A single cysteine sits in this binding site, on a helix of the target where tyrosines and a lysine lie close by. The target is an RNA polymerase sigma factor from Clostridia, one of the proteins that direct RNA polymerase to its promoters.

Target sequence: MDVDKKLIIKCKKYDKNSFMELFQLYEKYLYCLCYNYTQNQQDALDLVQETYIKVFNNISNFDESLPFHPWIRKITVNTCLNFKRAIKNNLVSLNQSLDEDITLEDILVSEDDVEDKIINLEIKRIIKDNLKEIPDKYRIIIVLRYYEDLNYNEIAKILDKPLGTVKTELYRAKAILKNKLKEAMEVRK

That cysteine is Cys32, with Tyr31, Tyr35 and Lys28 as its neighbours. Elsewhere the site offers a greasy stretch around Ile127, Leu131 and Leu177, the tyrosine pair Tyr146 and Tyr147, and a row of lysines at 174, 178 and 182. A binder therefore meets oily, aromatic and positively charged surface together.

The binder is a small protein of 67 residues, built mainly from two helices.

Starting binder sequence: SEILEALRREAESLMREVLRLAAELEESEEDEEDEGSARERLVELYFEAVFAYKRYELLRALERAEQ

Co-folded model of the target and the binder:
Amino acid sequence: MDVDKKLIIKCKKYDKNSFMELFQLYEKYLYCLCYNYTQNQQDALDLVQETYIKVFNNISNFDESLPFHPWIRKITVNTCLNFKRAIKNNLVSLNQSLDEDITLEDILVSEDDVEDKIINLEIKRIIKDNLKEIPDKYRIIIVLRYYEDLNYNEIAKILDKPLGTVKTELYRAKAILKNKLKEAMEVRK
Amino acid sequence: SEILEALRREAESLMREVLRLAAELEESEEDEEDEGSARERLVELYFEAVFAYKRYELLRALERAEQ
């Protein structure tokens, strides 16, 4: 995603219309990234708003000779990693009723073909909730590797972790999924 | 939209491949090393399929919100 350097320069001068334009360009991308991490619509929306606040507060320090997209992505990832889900127990606000559901189940069940319907049920069993069962610290690496299509060195830079640590954590995330898939296949008997 | 339908077909194709490989692993009587390598390929394919569906799911939701 290419961002006009002139727009960034205006944002560094705190032009309100330029920030609105920048955030509109990134709204869908940031939401998708946060959603793939949190697996929750409201949490993803909260994290996008926190990201916008951090961009607003830090853009004056951004070196516009560098690509903007990696910069906002790193801010977003760090915002996700700092997210404290445990405190949101009974203090969740009036937005609880906005937890609208678009699920893989809705997409898969709408198929007409009987053969496709049987396949869709097995897909549902394999896909459903396995990502939620991967610990958050491993899930971010999965998202960066497979959703953002980043290599290990790029992931290490974003997470401020040694390359070897990234490799080990990705291996452990894959091992968790491997065991979940093995269990799902055994239950199918 | 045409883009949404293309994403749906891609995601479904990948998931069918996941199921085919999973079924092959269940029928295989190979030694543990060969089975372990095939399970690693299954994991890689699973993540490709999952995130193809996430792209489809999110675009569908965004198109609904715009209408």

All structures and binding effects here are computed predictions, not laboratory results. The model finds no settled placement for the starting binder on the target. Each step below tries one or two replacements on the working design, meaning the best binder so far.

Problem. Binder residue Ala23, on the first helix, and Leu62, near the end of the second, are replaced together: Ala23 to Arg and Leu62 to Phe. Will the target be bound less tightly after this change?

Solution. No, much more tightly, according to the prediction, and both replacements are carried forward. With no reliable starting pose, there are no old contacts to compare. In the new one, binder Phe62 lies against target Lys28, Tyr31 and Cys32, while Arg23 makes no steady contact. The larger, aromatic Phe may suit this patch better than Leu, but the two replacements came together and their shares can't be separated.

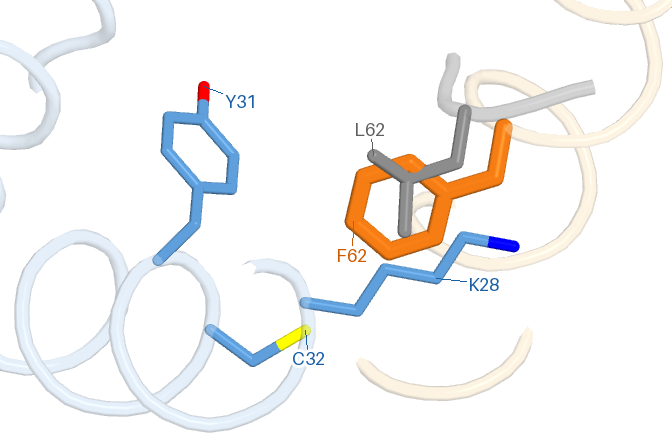
Leu62 to Phe on the binder, old side chain gray and new one orange, with target residues Lys28, Tyr31 and Cys32 in blue. These views use one predicted model apiece and draw its polar contacts as dashes; the discussion ignores those that don't recur across predictions.

Problem. Val50 lies midway along the binder's second helix. The replacement is Val50 to Ile, which adds one carbon. Does binding survive it intact?

Solution. Yes, and it is predicted to improve, so Ile50 joins the working design. Val50 touches target Ile127 and Leu131, and Ile50 touches the same two residues. The list of contacts therefore doesn't account for the gain. A slightly larger oily side chain may simply fill the space between these oily neighbours better.

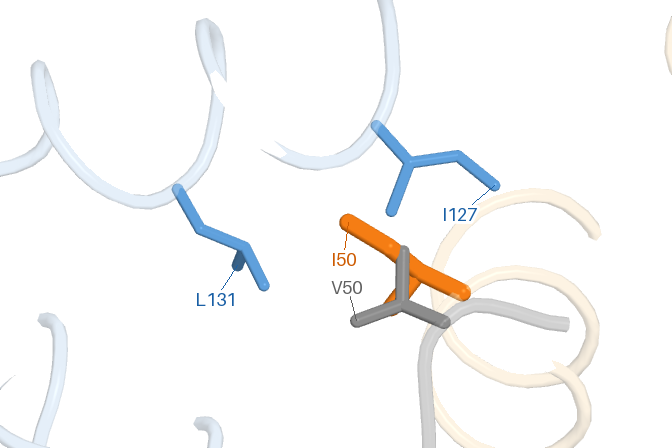
Val50 to Ile on the binder, with target residues Ile127 and Leu131.

Problem. Two residues near the start of the binder's second helix change at once: Arg39 to Glu and Val43 to Asn. Would this variant bind the target less well than the working design?

Solution. Yes, far less well, the model predicts, and neither replacement is kept. In the working design, Arg39 lies along target Lys178 and Lys182, and Val43 rests on Lys174, Leu177 and Lys178. The variant has no trustworthy pose, so its own contacts can't be read. An acid at 39 might have been expected to suit the lysines, so charge alone doesn't explain the loss. Putting polar Asn where Val met Leu177 may contribute, but the pair isn't resolved.

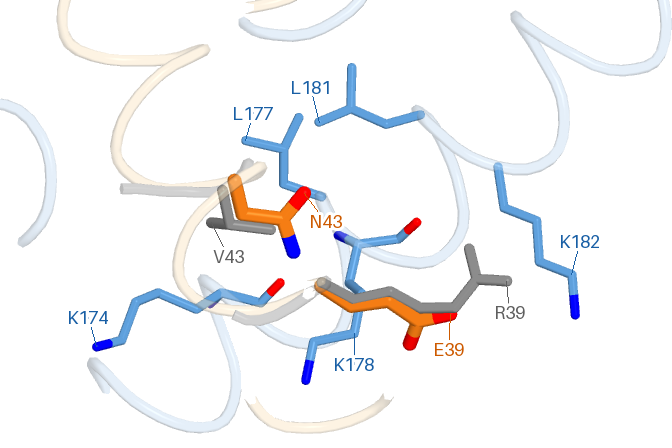
Arg39 to Glu and Val43 to Asn on the binder, laid onto the earlier design's pose, with target residues Lys174, Leu177, Lys178, Leu181 and Lys182.

Problem. Position 62 of the binder is revisited, this time alone: Phe62 to Met. Which direction does the affinity for the target move?

Solution. Sharply downward, by prediction, and Phe62 stays. Phe62 covers target Lys28, Tyr31 and Cys32; Met62 still reaches Lys28 and Tyr31 but loses Cys32. Met is oily and flexible but has no aromatic ring, and a ring is probably the better partner for a patch containing a tyrosine and a lysine. Here a single replacement carries the whole effect.

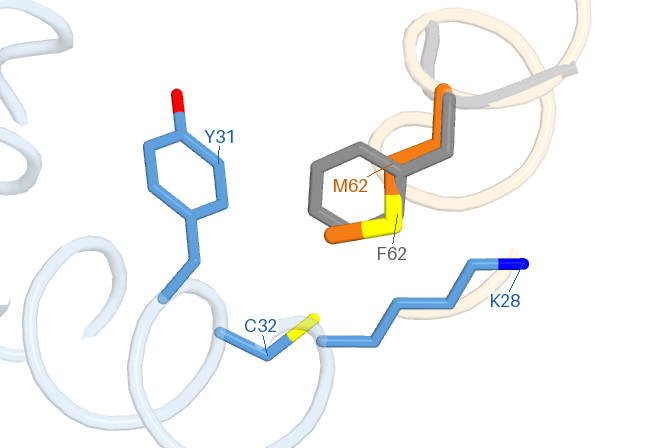
Phe62 to Met on the binder, with target residues Lys28, Tyr31 and Cys32.

Problem. Binder position 39 is tried again, now with a neighbour one turn or so further along: Arg39 to Met and Glu44 to Asp. Would the pair help or hurt the interaction with the target?

Solution. Help, the prediction says, and both replacements enter the working design. Arg39 lies against target Lys178 and Lys182; Met39 keeps both and adds Leu181. Asp44 retains everything Glu44 had: a hydrogen bond to and packing against Tyr146, and a salt bridge with Lys174. Elsewhere, binder Arg23 now sits near target Arg188, a like charge. Removing a positive charge from beside two lysines may be what helps, though the pair was tested only together.

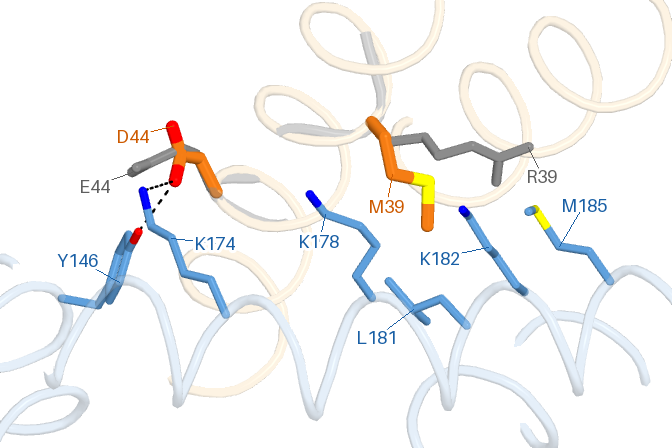
Arg39 to Met and Glu44 to Asp on the binder, with target residues Tyr146, Lys174, Lys178, Leu181, Lys182 and Met185.

Problem. Tyr46 lies on the binder's second helix, and the replacement Tyr46 to Phe removes only its hydroxyl group. Will the target be bound less tightly?

Solution. Yes, less tightly, in the model's estimate, so Tyr46 stays. The contacts point the other way: Tyr46 touches target Ile127, Leu177 and Leu181, and Phe46 keeps these while adding Ile123 and Ile126. Some contacts elsewhere do go, including binder Glu26 on Met185 and Asp44's packing on Tyr146, while Arg23 gains a salt bridge with Asp116. The missing hydroxyl may matter, but no hydrogen bond from it is seen in the working design, so the cause remains open.

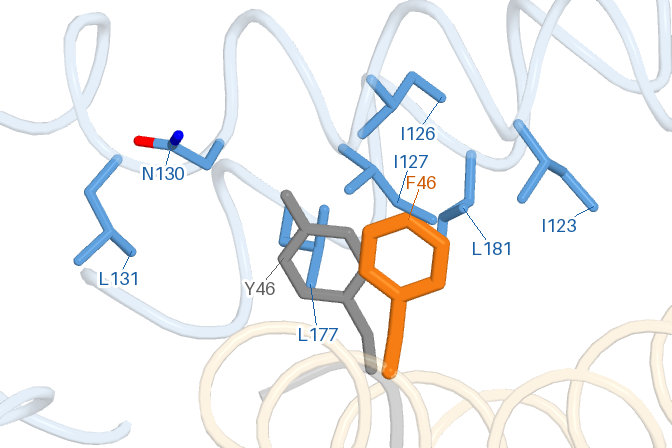
Tyr46 to Phe on the binder, with target residues Ile123, Ile126, Ile127, Asn130, Leu131, Leu177 and Leu181.

Problem. Two further positions on the binder's second helix change together: Glu48 to Tyr and Lys54 to Gln. Does binding survive intact?

Solution. No, it is predicted to weaken, and the working design is unchanged. Glu48 has no steady contact, whereas Tyr48 hydrogen-bonds to target Arg145 and packs on Tyr146. Lys54 hydrogen-bonds to Gln39; Gln54 keeps that bond and also touches Ile127. Despite these local gains, the whole binder shifts, and Met15 and Leu19 on its first helix lose their contacts with Ile127 and Ile123 respectively. Losing that oily contact may outweigh what is gained, but which replacement is responsible can't be told here.

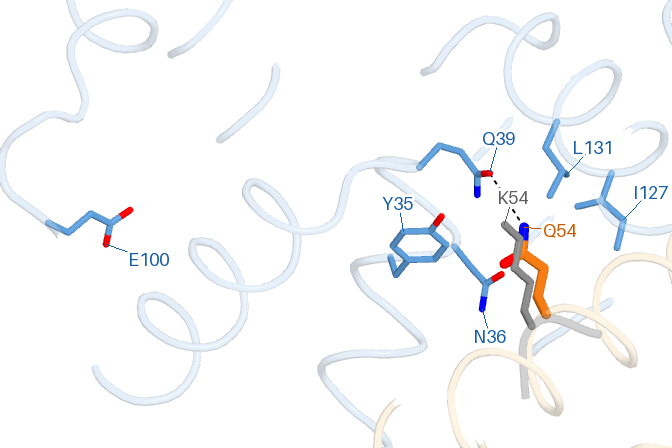
Lys54 to Gln on the binder, with target residues Tyr35, Asn36, Gln39, Glu100, Ile127 and Leu131.

Problem. The next pair is Asp44 to Gln and Phe47 to Val, again on the binder's second helix. Would this variant bind the target less well than the working design?

Solution. Yes, far less well, by prediction, and both replacements are dropped. Gln44 keeps the hydrogen bond and packing with target Tyr146 but, being uncharged, loses the salt bridge with Lys174. Phe47 reaches Leu131, Ile134, Ile142, Tyr146 and Leu177; the smaller Val47 holds on to Tyr146 alone. The binder also shifts in its pose. Lost charge pairing and lost oily surface are both plausible causes, and the step doesn't divide them.

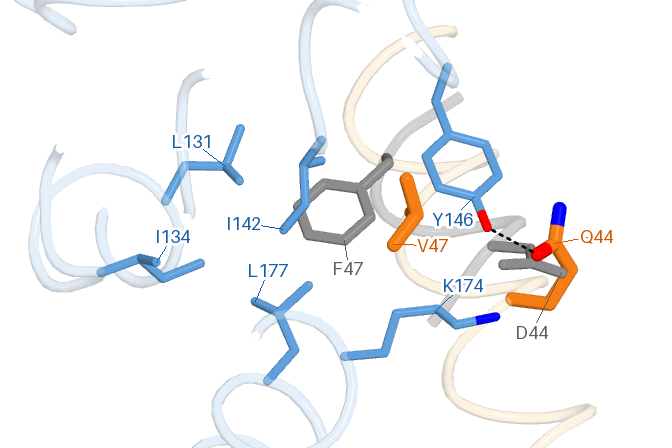
Asp44 to Gln and Phe47 to Val on the binder, with target residues Leu131, Ile134, Ile142, Tyr146, Lys174 and Leu177.

Problem. Further along the same binder helix, the replacements are Arg55 to Met and Leu58 to Arg. Which direction does the affinity for the target move?

Solution. Steeply downward, the model predicts, so Arg55 and Leu58 remain. Position 55 touches target Tyr147 before and after. Leu58 rests on Tyr31, Cys32 and Tyr35; Arg58 still touches all three and adds a hydrogen bond to Tyr31. Nearby, binder Phe62 loses Cys32. A charged side chain pressed into a largely aromatic patch may cost more than one hydrogen bond returns, though the two replacements are not separated.

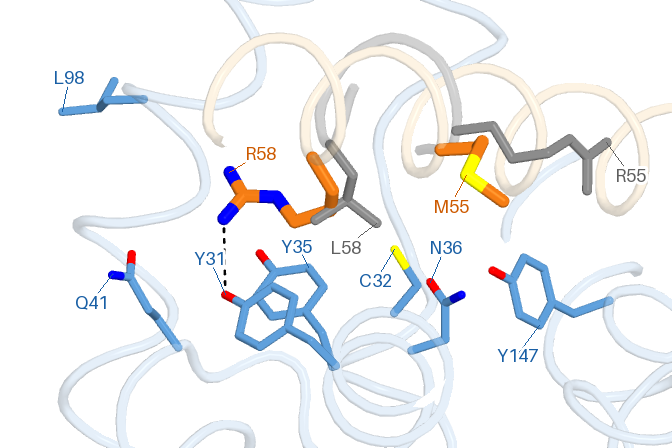
Arg55 to Met and Leu58 to Arg on the binder, with target residues Tyr31, Cys32, Tyr35, Asn36, Gln41, Leu98 and Tyr147.

Problem. Position 58 of the binder returns with an oily substitute, alongside its neighbour: Glu57 to Gln and Leu58 to Ile. Would the pair help or hurt the interaction with the target?

Solution. Hurt, according to the prediction, and neither is adopted. Glu57 packs on target Thr103, while Gln57 has no steady contact. Ile58 keeps Tyr31 and Cys32 but gives up Tyr35. The pose shifts, and binder Phe62 again loses Cys32. Ile is as oily as Leu but differently branched, so shape may matter at 58; the change at 57 could equally contribute.

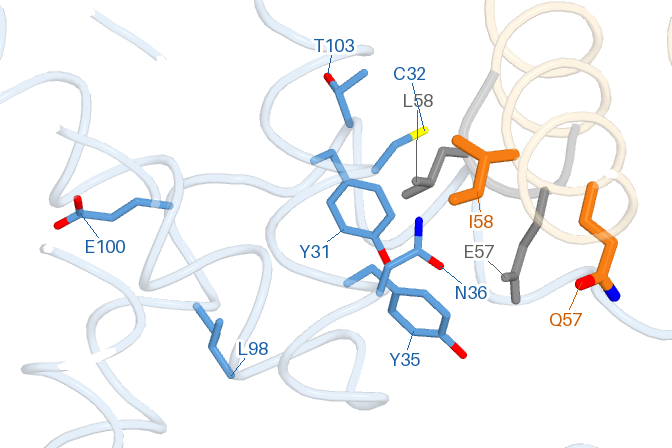
Glu57 to Gln and Leu58 to Ile on the binder, with target residues Tyr31, Cys32, Tyr35, Asn36, Leu98, Glu100 and Thr103.

Problem. Glu48 to Tyr, seen earlier beside a change at Lys54, is now made alone. Will the target be bound less tightly?

Solution. No, about equally tightly, by prediction, and the working design keeps Glu48. Glu48 has no steady contact; Tyr48 packs on target Tyr146, this time without a bond to Arg145. One aromatic contact at this position seems to add little. The comparison also clarifies the earlier pair: its weakening probably came from Lys54 to Gln, or from the combination, rather than from Tyr48 by itself.

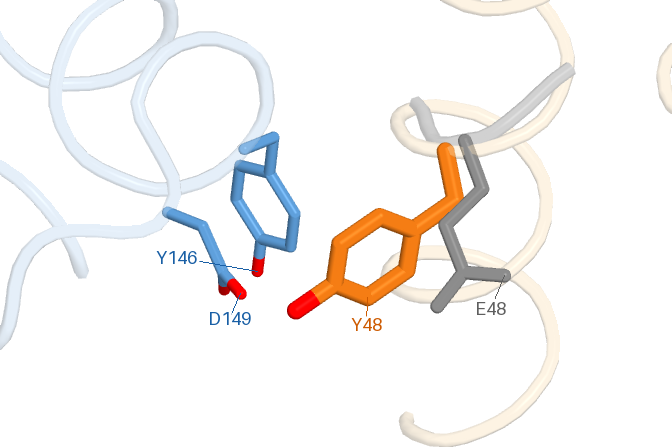
Glu48 to Tyr on the binder, with target residues Tyr146 and Asp149.

Problem. Two aromatic residues on the binder's second helix are replaced together: Phe47 to Leu and Phe51 to His. Does binding survive intact?

Solution. No, it is predicted to weaken greatly, and both Phe residues stay. Leu47 keeps target Ile142, Tyr146 and Leu177 but loses Leu131 and Ile134. Phe51 touches Asn36, Leu131, Ile142, Val143, Tyr146 and Tyr147; His51 retains only Tyr147. Binder Arg55 also comes away from Tyr147. Losing large, oily rings from a greasy surface is a likely cause, with the shares of 47 and 51 unknown.

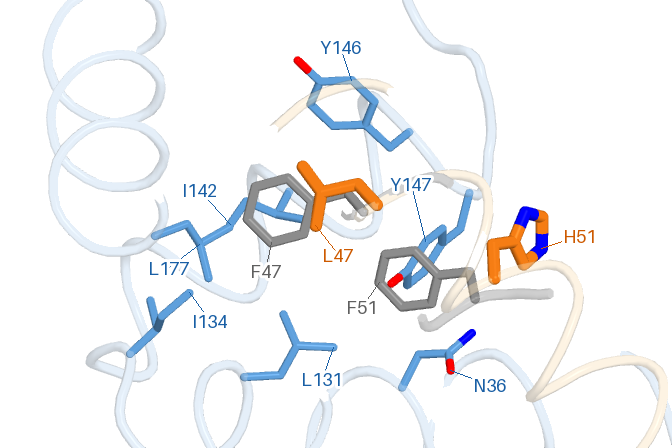
Phe47 to Leu and Phe51 to His on the binder, with target residues Asn36, Leu131, Ile134, Ile142, Tyr146, Tyr147 and Leu177.

Problem. Ala61 is a small residue beside Phe62 on the binder's second helix. The replacement is Ala61 to Met. Would this variant bind the target less well than the working design?

Solution. No, about as well, the model expects, and Ala61 is retained. Ala61 has no steady contact, while Met61 packs on target Tyr31. Tyr31 is already covered by binder Leu58 and Phe62, so one more oily contact there may be largely redundant.

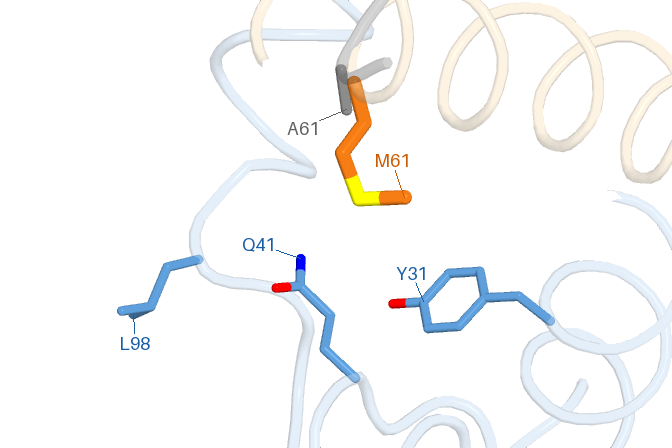
Ala61 to Met on the binder, with target residues Tyr31, Gln41 and Leu98.

Problem. Near the binder's tail, Glu66 to Asp shortens an acid without changing its charge. Which direction does the affinity for the target move?

Solution. Nowhere, by prediction; it stays put, and so does Glu66. Either acid forms a salt bridge with target Lys28. The negative charge probably matters more here than the length of the side chain that carries it.

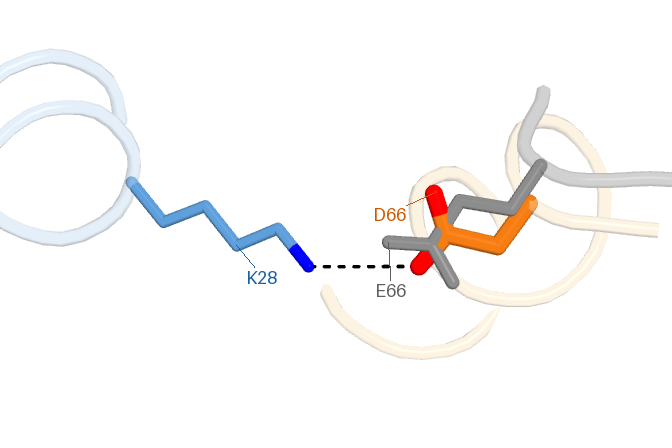
Glu66 to Asp on the binder, with target residue Lys28.

Problem. One replacement falls on each binder helix: Glu26 to Gln on the first and Phe51 to Tyr on the second. Would the pair help or hurt the interaction with the target?

Solution. Hurt, the prediction says, so the working design stands. Glu26 packs on target Met185 and forms a salt bridge with Arg188. Gln26, having no charge, loses that bridge and only grazes Ile123, Ile126 and Met185. Tyr51 keeps most of Phe51's contacts but not Leu131. Binder Glu40 also loses its salt bridge with Lys174. Weaker charge pairing may explain the result, though Tyr51 can't be cleared of blame.

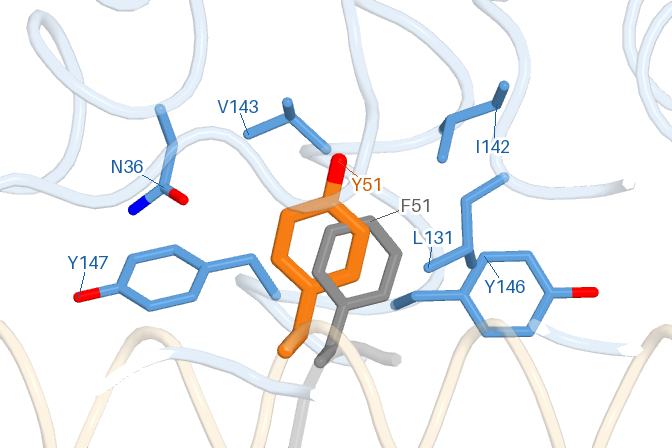
Phe51 to Tyr on the binder, with target residues Asn36, Leu131, Ile142, Val143, Tyr146 and Tyr147.

Problem. Tyr53, on the binder's second helix, loses its hydroxyl in the replacement Tyr53 to Phe. Will the target be bound less tightly?

Solution. No, about equally tightly, in the model's estimate, and Tyr53 is kept. Tyr53 packs on target Thr103, Leu104 and Ile107; Phe53 packs on Ile102 and Ile107. Binder Arg16 gains a salt bridge with Asp116. The aromatic ring, common to both, may be what counts here.

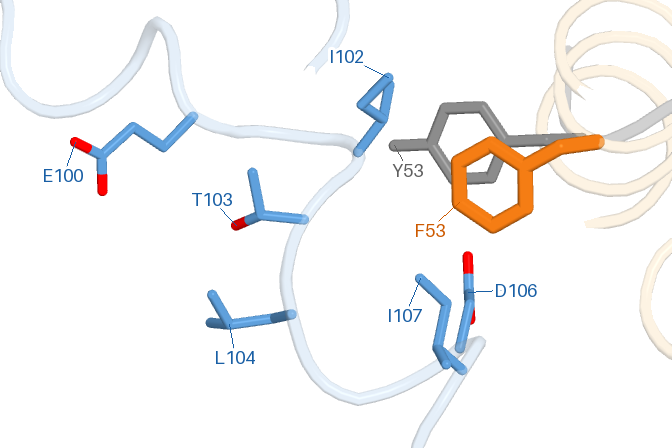
Tyr53 to Phe on the binder, with target residues Glu100, Ile102, Thr103, Leu104, Asp106 and Ile107.

The best design overall is the one reached with Met39 and Asp44. It differs from the start by Ala23 to Arg, Arg39 to Met, Glu44 to Asp, Val50 to Ile and Leu62 to Phe, and is predicted to bind far better.

Final binder sequence: SEILEALRREAESLMREVLRLARELEESEEDEEDEGSAMERLVDLYFEAIFAYKRYELLRAFERAEQ

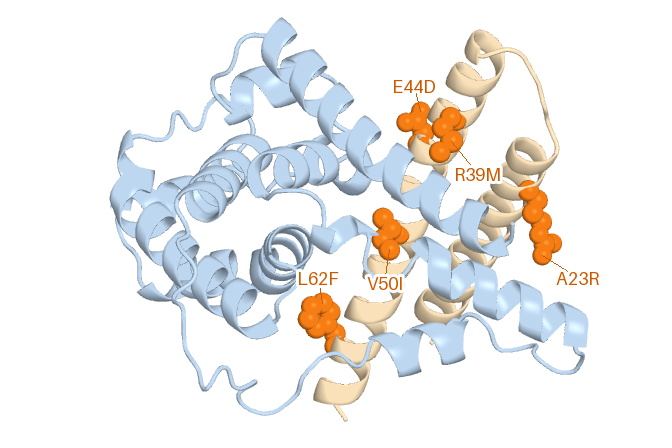
The whole final complex, target pale blue and binder pale orange, with the side chains that differ from the start as orange spheres.

What does this target want from a binder? The predictions favor a second helix with an oily, largely aromatic face. Phe62 suits the patch of Lys28, Tyr31 and Cys32, and its loss to Met is the clearest single result. Ile50 is preferred to Val, and Tyr46 to Phe, for reasons the contacts leave unclear. Phe47 and Phe51 cover the greasy centre, and every variant that changed either was predicted to be worse, always with a second replacement present. Leu58 likewise looks better than Arg or Ile, with the same doubt.

Around this face, the predictions favor acids opposite the target's basic residues: Asp44 and Glu40 near Lys174, Glu26 near Arg188, and Glu or Asp at 66 near Lys28. Met39 appears to suit the lysine row better than Arg, though it arrived with Asp44. Positions 48, 53 and 61 tolerate the replacements tried, so they offer little to gain so far.

The things to avoid, on this evidence, are shrinking the large side chains of the central face, placing polar or charged groups there, and giving up acids that pair with the target's lysines and arginine. An added contact is not by itself a reason to expect tighter binding.